Reshaping a nanobody against a putative Fis-like DNA-binding protein

Our target is a putative Fis-like DNA-binding protein from Gammaproteobacteria. The site is a mostly helical surface where aromatic and aliphatic side chains lie among charged ones.

Here is the target: MESRAIAAQSDRSGSAQPSESESAGVGPIQACVRETLVDYFARLNGYECLDLYRMVLEEVELPLLQVVMAESGGNQSKAARMLGINRGTLRKKLRQYGLED

And here is the starting nanobody: QVQLVESGGALVQPGGSLRLSCAASGFPVSVSLMRWYRQAPGKEREWVAGISALSGSTSYEDSVEGRFTISRDDARNTVYLQMNSLKPEDTAVYYCAAGSGFSWNREPQYWGQGTQVTVSS

Here is the predicted structure of the unmutated complex.
């Protein structure tokens, strides 16, 4: 099991504050997701984990779309270009999260 | 197999206090966004209070902030709603609800049966 690097870098306990997420030599989003999921599994206490992929994606995708739509002034073509996805895909995601307008 | 069972609803006088309990089974309450809703007769169900998964950050609807406190007991797998300074307008069936994820923007996936709170003089 290759856990030595994570263990050594994770000696610093995770916190909810974004500034601590960069201490492990990874980007802040990656560190935040890792720290959150470690805490999640520590608390799960043997219960089944269901829908985790969707749970994590929604936590990341919603703010991503919100910020990029605001940055693009509501211009879906510009936002799609910034996100690197086609416009049809963007419209579907915006509808999914109730961000259409 | 997820179950939420509310208890503690009662008839109380204005200015009184009650503590509602929501006993959860099938999942740990600390990994779910747990919320209380209420529904008065003839009205739509409205959100009252919530406690975030993991961190346990709390949030409240404006009309109850400062009077109601949501809390979580991870060892007993139970969520509470402490209601102080109760008003007739707080009369409703109170529901405990759990999400399948962390997001405040998603409708709860699981609901309890509700417990009646009546505030009258």
């Amino acid at each position: 099991m290759e856990s030595r690097a994570i263990a050594a870098q994770s000696d610093r306990s995770g916190s909810a504050q974004p500034s601590e997420s960069e201490s492990a030599g990874v980007g802040p989003i990656q560190a935040c997701v890792r720290e959150t999921l470690v805490d999640y599994f520590a608390r799960l206490n043997g219960y089944e984990c269901l829908d985790l992929y969707r749970m994590v994606l929604e936590e990341v995708e919603l703010p991503l779309l919100q910020v990029v739509m605001a940055e693009s002034g509501g211009n879906q073509s510009k936002a799609a270009r910034m996100l690197g996805i086609n416009r049809g895909t963007l419209r579907k995601k915006l509808r999914q999260y109730g961000l259409e307008d | 197999q997820v179950q939420l069972v509310e208890s503690g609803g009662a008839l109380v006088q204005p200015g009184g206090s009650l503590r509602l309990s929501c006993a959860a089974s099938g999942f740990p309450v600390s990994v779910s966004l747990m919320r209380w809703y209420r529904q008065a007769p003839g009205k739509e169900r409205e959100w009252v209070a919530g406690i975030s998964a993991l961190s346990g950050s709390t949030s409240y609807e404006d009309s109850v902030e400062g009077r109601f406190t949501i809390s979580r007991d991870d060892a007993r797998n139970t969520v509470y709603l402490q209601m102080n300074s109760l008003k007739p307008e707080d009369t409703a069936v109170y529901y405990c609800a759990a999400g399948s994820g962390f997001s405040w923007n998603r409708e709860p996936q699981y609901w309890g049966q509700g417990t009646q709170v009546t505030v009258s003089s």

All structures and binding effects are computed rather than measured, so they may be mistaken. Numbering runs sequentially along each chain, without an antibody scheme. Every substitution is in the nanobody, and each round starts from the best design so far, which I call the template.

We begin with S57T in CDR2, where the serine has no lasting contact with the target. The binder bearing S57T is predicted to engage about as tightly as the template does. The pose shifts, but threonine finds no partner either, and we keep serine.

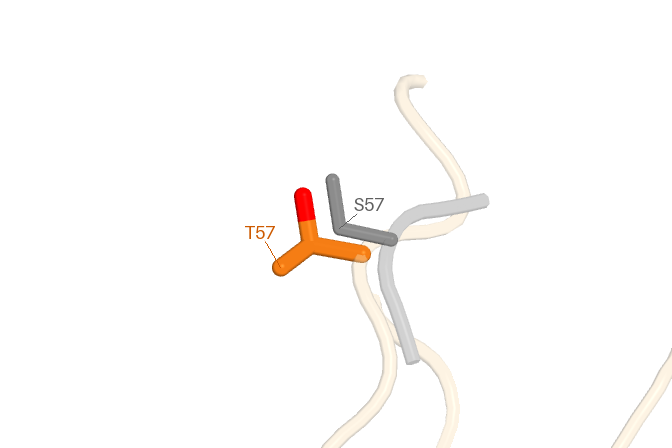
S57T, with no target residue near enough to draw; close-ups show old side chains in gray, new ones in orange and target residues in blue. Each close-up shows one of several predicted models, with close polar atoms joined by dashes; the text follows the consensus of the predictions, so the two can differ.

Next is N105D in CDR3, where the asparagine rests against target Leu62. This variant is expected to bind far less strongly. It has no reliable placement on the target, so I can only infer that a charge is unwelcome beside that leucine.

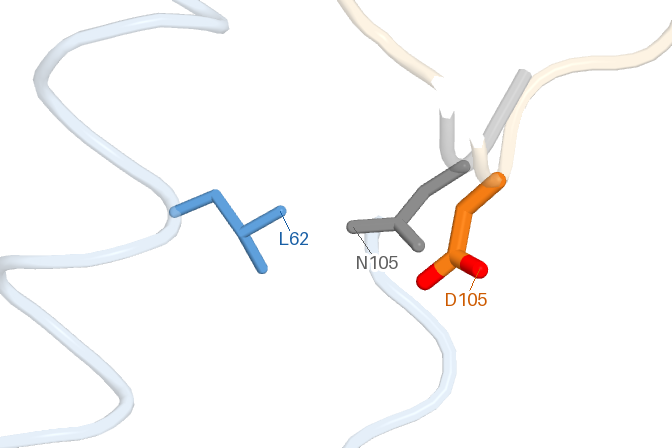
N105D, laid onto the earlier pose, beside target Leu62.

Now take P28V, V31Y and F102W. In CDR1, Pro28 meets target Leu44 and Tyr47, and Val31 meets target Tyr40, Arg43 and Leu44. In CDR3, Phe102 lies against target Tyr40, Met55 and Glu59. Predicted affinity goes sharply down, and no convincing complex emerges. The larger rings may crowd the interface, but we cannot single out one substitution.

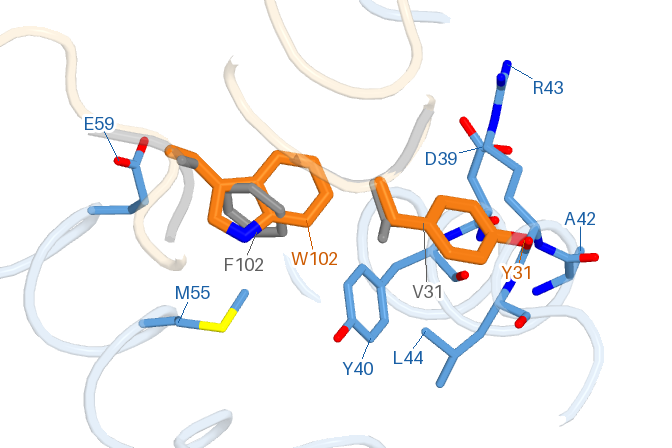
F102W and V31Y, laid onto the earlier pose, near target Tyr40, Arg43 and Met55.

Then come L54I, G101A and R106G. Leu54 in CDR2 touches target Tyr40 and makes a backbone hydrogen bond to target Arg43. In CDR3, Gly101 grazes target Met55, and Arg106 forms a salt bridge with target Glu58. The modelled binder engages far less tightly than the template, with its position uncertain. Losing the charge pair is one plausible cause.

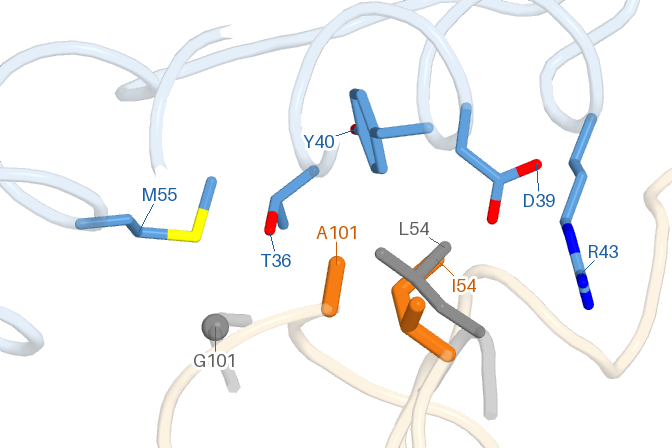
L54I and G101A near target Tyr40, Arg43 and Met55.

P28T, S32Y and N105G replace the proline on target Leu44 and Tyr47, a CDR1 serine without a regular partner, and the asparagine on target Leu62. We expect much weaker binding from this variant. No dependable pose results; perhaps removing proline and adding glycine loosens both loops.

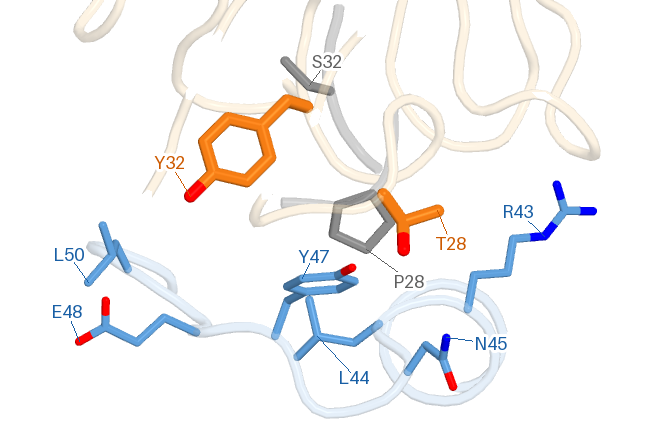
P28T and S32Y near target Arg43, Leu44 and Tyr47.

S103K changes a CDR3 serine that just brushes target Glu59. Computed affinity drops steeply, and the binder cannot be placed with confidence. Lysine near glutamate sounds attractive, but there may be room here only for a short side chain.

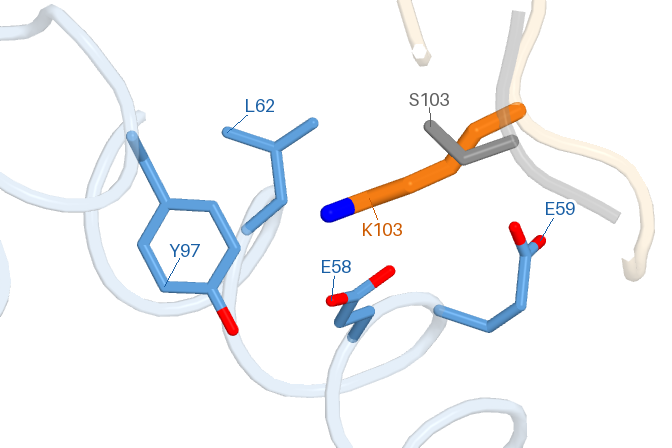
S103K, laid onto the earlier pose, near target Glu58 and Glu59.

Consider S30A, W104F and N105I. Ser30 in CDR1 grazes target Arg43, Trp104 in CDR3 has no consistent contact, and Asn105 sits on target Leu62. This binder is predicted to engage more tightly than the template, and all three substitutions carry forward.

The pose shifts, and Ile105 nestles against target Glu58, Glu59, Leu62 and Tyr97. The binder's Leu54 now reaches target Asp39, and its Arg106 adds a salt bridge to target Asp51. Isoleucine plausibly suits the leucine, the tyrosine ring and the glutamates' carbon stems. Contacts at binder positions 30 and 104 are unchanged, though either could still contribute.

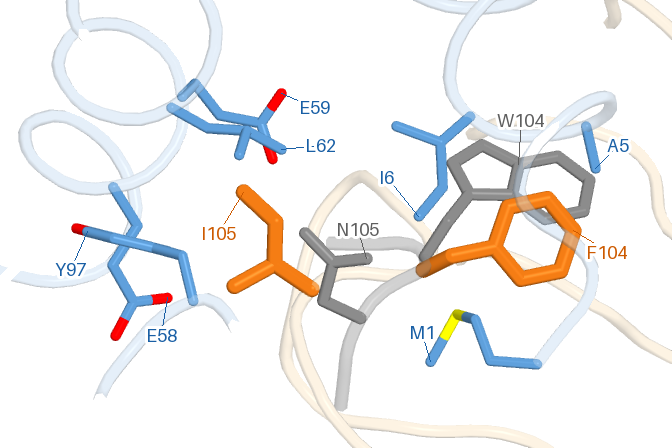
N105I and W104F, with the old binder laid onto the new pose, near target Glu59, Leu62 and Tyr97.

On this template we try G26F, P28F and R106Y. Gly26 in CDR1 skims target Tyr47, Pro28 meets target Leu44 and Tyr47, and Arg106 pairs with target Asp51 and Glu58. The variant is predicted to bind far less strongly. Its placement is unresolved, and either added bulk or lost salt bridges could be responsible.

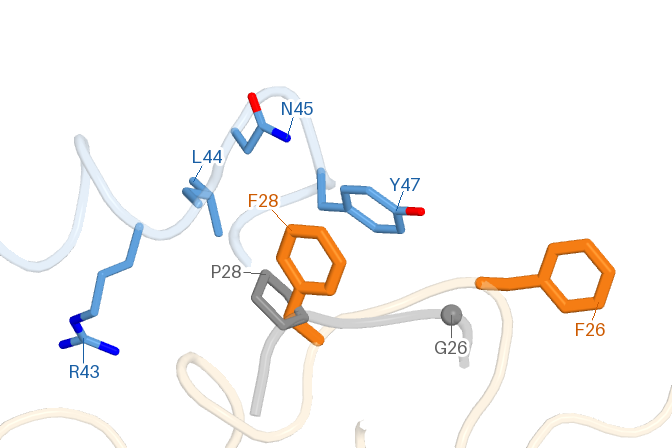
P28F and G26F near target Leu44 and Tyr47.

Next are A30E, S57K and S100V. Ala30 lightly touches target Arg43, Ser57 has no stable contact, and Ser100 in CDR3 grazes target Met55. Predicted affinity is down. Glu30 gains a salt bridge to target Arg43, but that arginine loses its bridge to the binder's framework Asp74 and its backbone hydrogen bond with binder Leu54, which also leaves target Asp39. The new pair may simply displace existing ones, although the other substitutions could matter too.

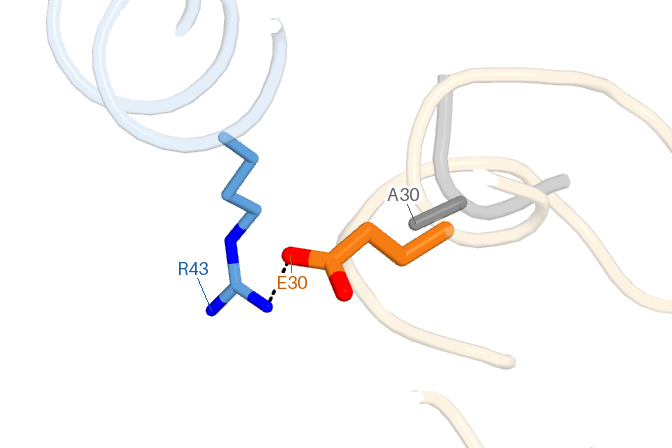
A30E beside target Arg43.

R106N, by itself, replaces the arginine paired with target Asp51 and Glu58. The binder bearing it is modelled as engaging far less tightly than the template. Asn106 keeps no persistent contact, which suggests that this acidic patch needs a long, positively charged partner.

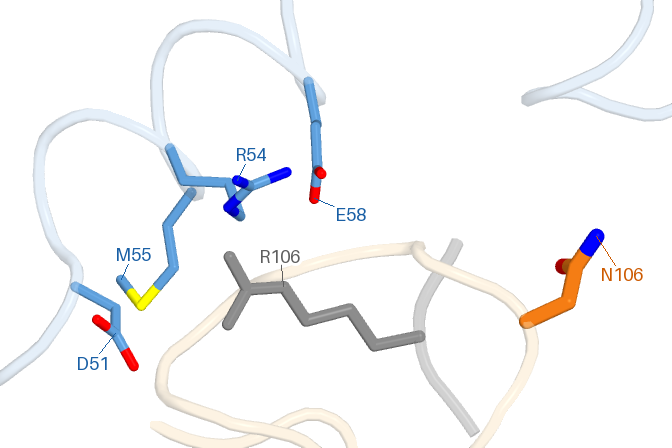
R106N near target Asp51, Arg54, Met55 and Glu58.

Now we have P28F, F104S and I105T. Pro28 rests on target Leu44 and Tyr47, Phe104 lacks a regular partner, and Ile105 occupies the patch around target Leu62 and Tyr97. The prediction is much weaker binding, without a trustworthy pose. Threonine offers less nonpolar surface than isoleucine, which may be part of the cost.

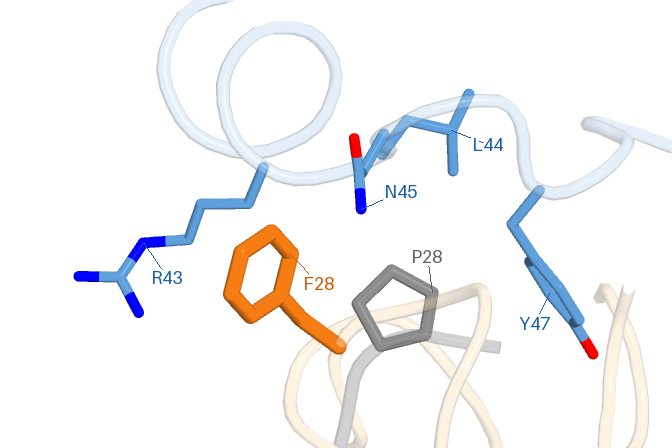
P28F near target Leu44 and Tyr47.

R35Y, S52K and L54G follow. Arg35 in CDR1 and Ser52 in CDR2 make no sustained contact, while Leu54 meets target Asp39, Tyr40 and Arg43. Computed affinity falls a long way, and the docking is uncertain. Glycine removes the leucine's packing surface, and the other changes might disturb the nanobody itself.

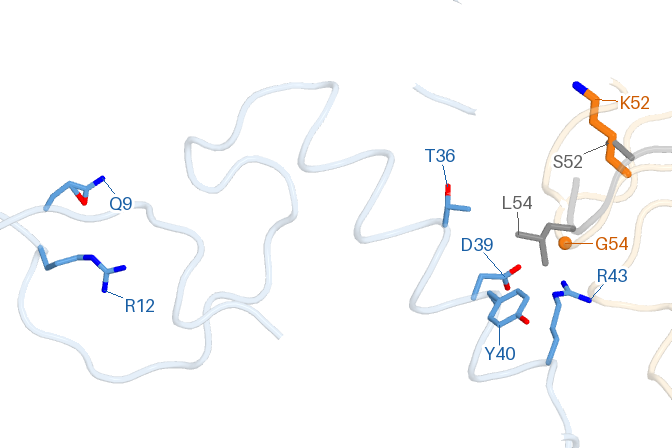
L54G and S52K near target Asp39, Tyr40 and Arg43.

R35N, S100G and R106N alter the same unengaged Arg35, the serine skimming target Met55, and the arginine bridging target Asp51 and Glu58. This binder is expected to engage far less tightly than the template. It finds no clear pose, and since R106N was costly alone, that substitution may be explanation enough.

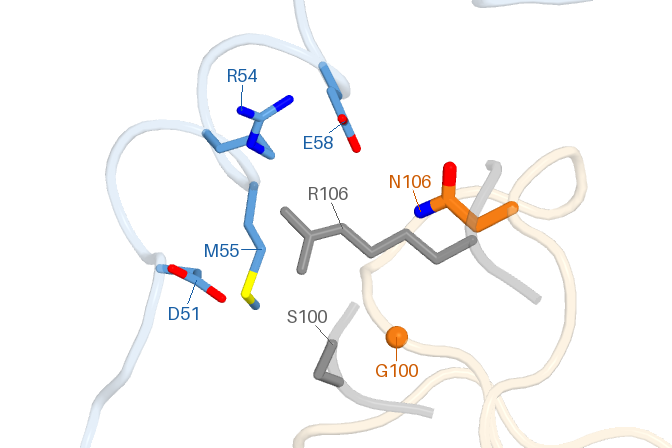
R106N and S100G near target Asp51, Met55 and Glu58.

L33V shortens a CDR1 residue that has no lasting contact with the target. The variant is predicted to bind far more strongly, and it becomes the template. Val33 makes no lasting contact either, yet the binder's Phe102 now also reaches target Thr36, Leu52 and Val56. I infer an indirect effect: the smaller side chain may let CDR3 settle so that the ring sits deeper in a largely hydrophobic patch.

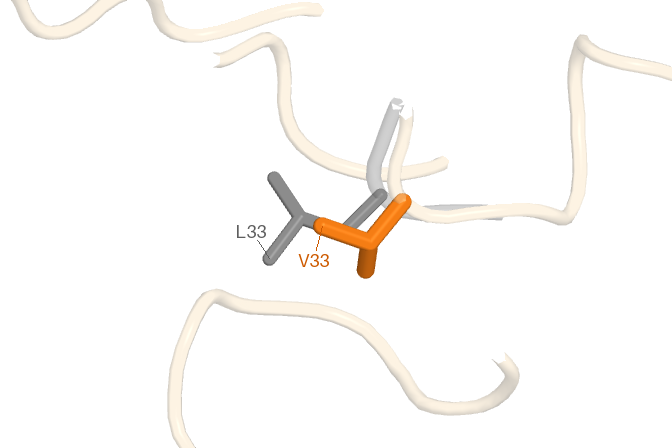
L33V, with no target residue near enough to draw.

We turn to V31Y alone, at the valine lying against target Tyr40, Arg43 and Leu44. Predicted affinity is sharply down. There is no credible pose to inspect, but a space that suits valine may well be too small for tyrosine.

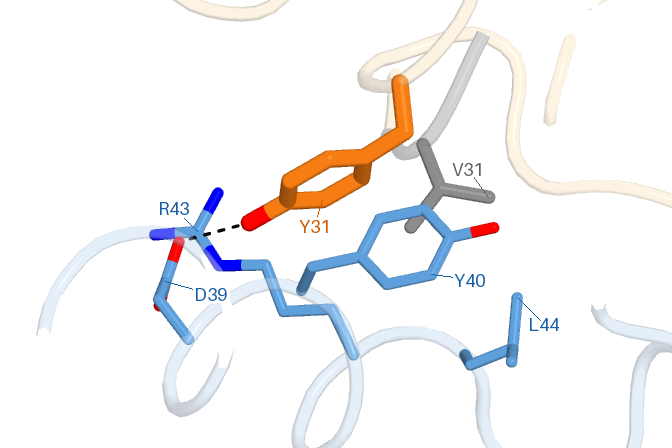
V31Y near target Tyr40, Arg43 and Leu44.

Then come F27R, G101L and S103F. Phe27 in CDR1 brushes target Tyr47, Gly101 brushes target Met55, and Ser103 now hydrogen-bonds to target Glu59 through both backbone and side chain. The modelled binder engages far less tightly than the template and has no settled position. Losing the hydroxyl and crowding CDR3 are both reasonable suspects.

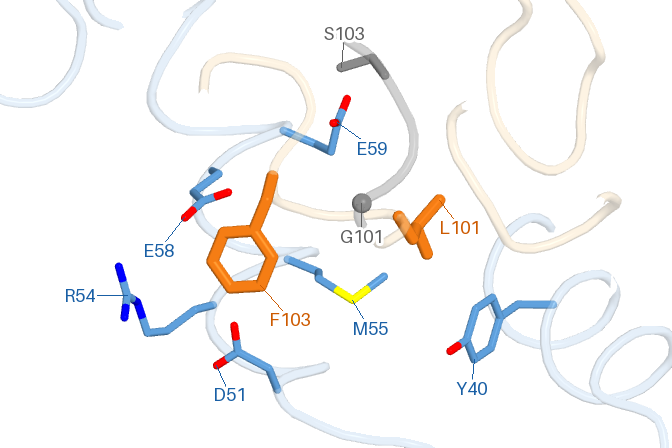
S103F and G101L, laid onto the earlier pose, near target Met55 and Glu59.

V31F returns us to the valine on target Tyr40, Arg43 and Leu44. This variant is expected to bind much less strongly, with no reliable placement. Phenylalanine lacks tyrosine's hydroxyl and fares similarly, so ring size is the likelier problem.

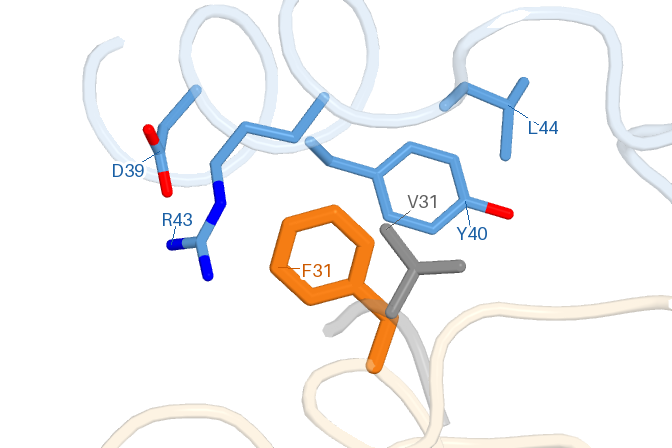
V31F near target Tyr40, Arg43 and Leu44.

Take P28W, F102Y and S103K. Pro28 meets target Leu44 and Tyr47, Phe102 fills the patch around target Leu52, Met55 and Val56, and Ser103 bonds to target Glu59. Computed affinity plunges, leaving the pose undetermined. S103K was already damaging alone on an earlier template, so we learn little about the two new rings.

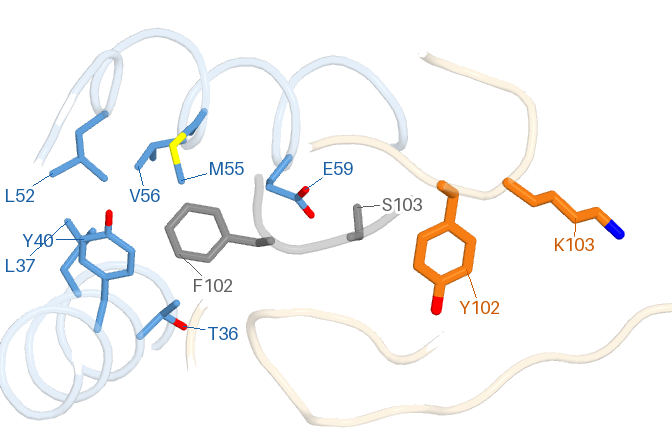
F102Y and S103K, laid onto the earlier pose, near target Tyr40, Leu52, Val56 and Glu59.

A30S, F104W and I105R restore two starting residues and introduce an arginine. Ala30 now rests on target Arg43, Phe104 has no regular partner, and Ile105 contacts target Glu58, Glu59, Leu62 and Tyr97. This binder is predicted to engage far less tightly than the template.

Ser30 hydrogen-bonds to target Arg43, and Trp104 grazes target Glu59. Arg105 still touches target Leu62 and Tyr97 and bonds to that tyrosine's backbone, but leaves the glutamates. The binder's Phe102 loses target Thr36, while its Ser103 gains target Met55 but loses its backbone bond to target Glu59. The new hydrogen bonds apparently cannot make up for a less snug CDR3.

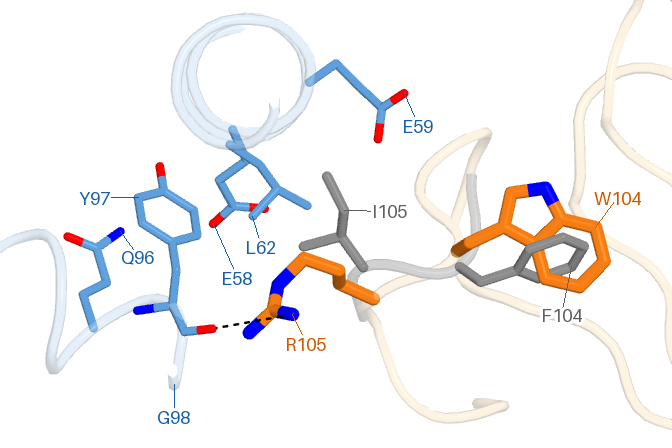
I105R and F104W near target Glu59, Leu62 and Tyr97.

The best design therefore carries S30A, L33V, W104F and N105I, and it is predicted to bind far more strongly than the start, with a confidently modelled interface.

Here is its sequence: QVQLVESGGALVQPGGSLRLSCAASGFPVAVSVMRWYRQAPGKEREWVAGISALSGSTSYEDSVEGRFTISRDDARNTVYLQMNSLKPEDTAVYYCAAGSGFSFIREPQYWGQGTQVTVSS

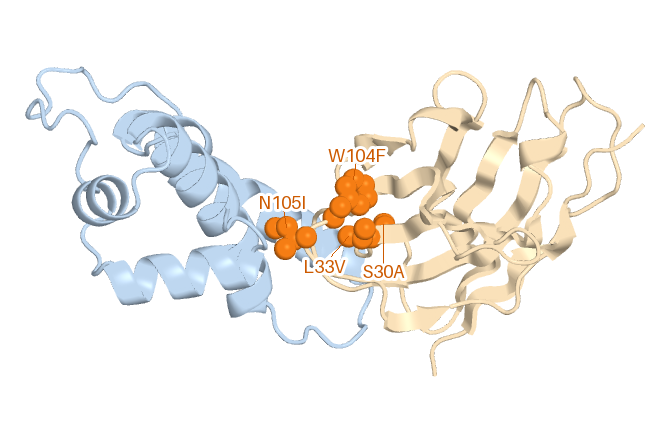
The final complex, with the target pale blue, the binder pale orange and side chains that differ from the start as orange spheres.

So what does this target want? In CDR3, the predictions favor Phe102 seated among target Thr36, Tyr40, Leu52, Met55 and Val56, and a small hydrogen-bonding Ser103 beside target Glu59. They favor a nonpolar Ile105 against target Leu62 and Tyr97, and a long, positive Arg106 reaching target Asp51 and Glu58.

Elsewhere, they favor compact Pro28 and Val31 around target Leu44, an aliphatic Leu54 on target Tyr40, and framework Asp74 paired with target Arg43. Valine is preferred to leucine at binder position 33, apparently for its effect on the binder's Phe102.

For the binder, the predictions argue most directly against aromatic rings at 31, lysine at 103, aspartate at 105 and giving up the arginine at 106. More tentatively, they caution against adding a salt bridge or hydrogen bond at the expense of contacts already in place.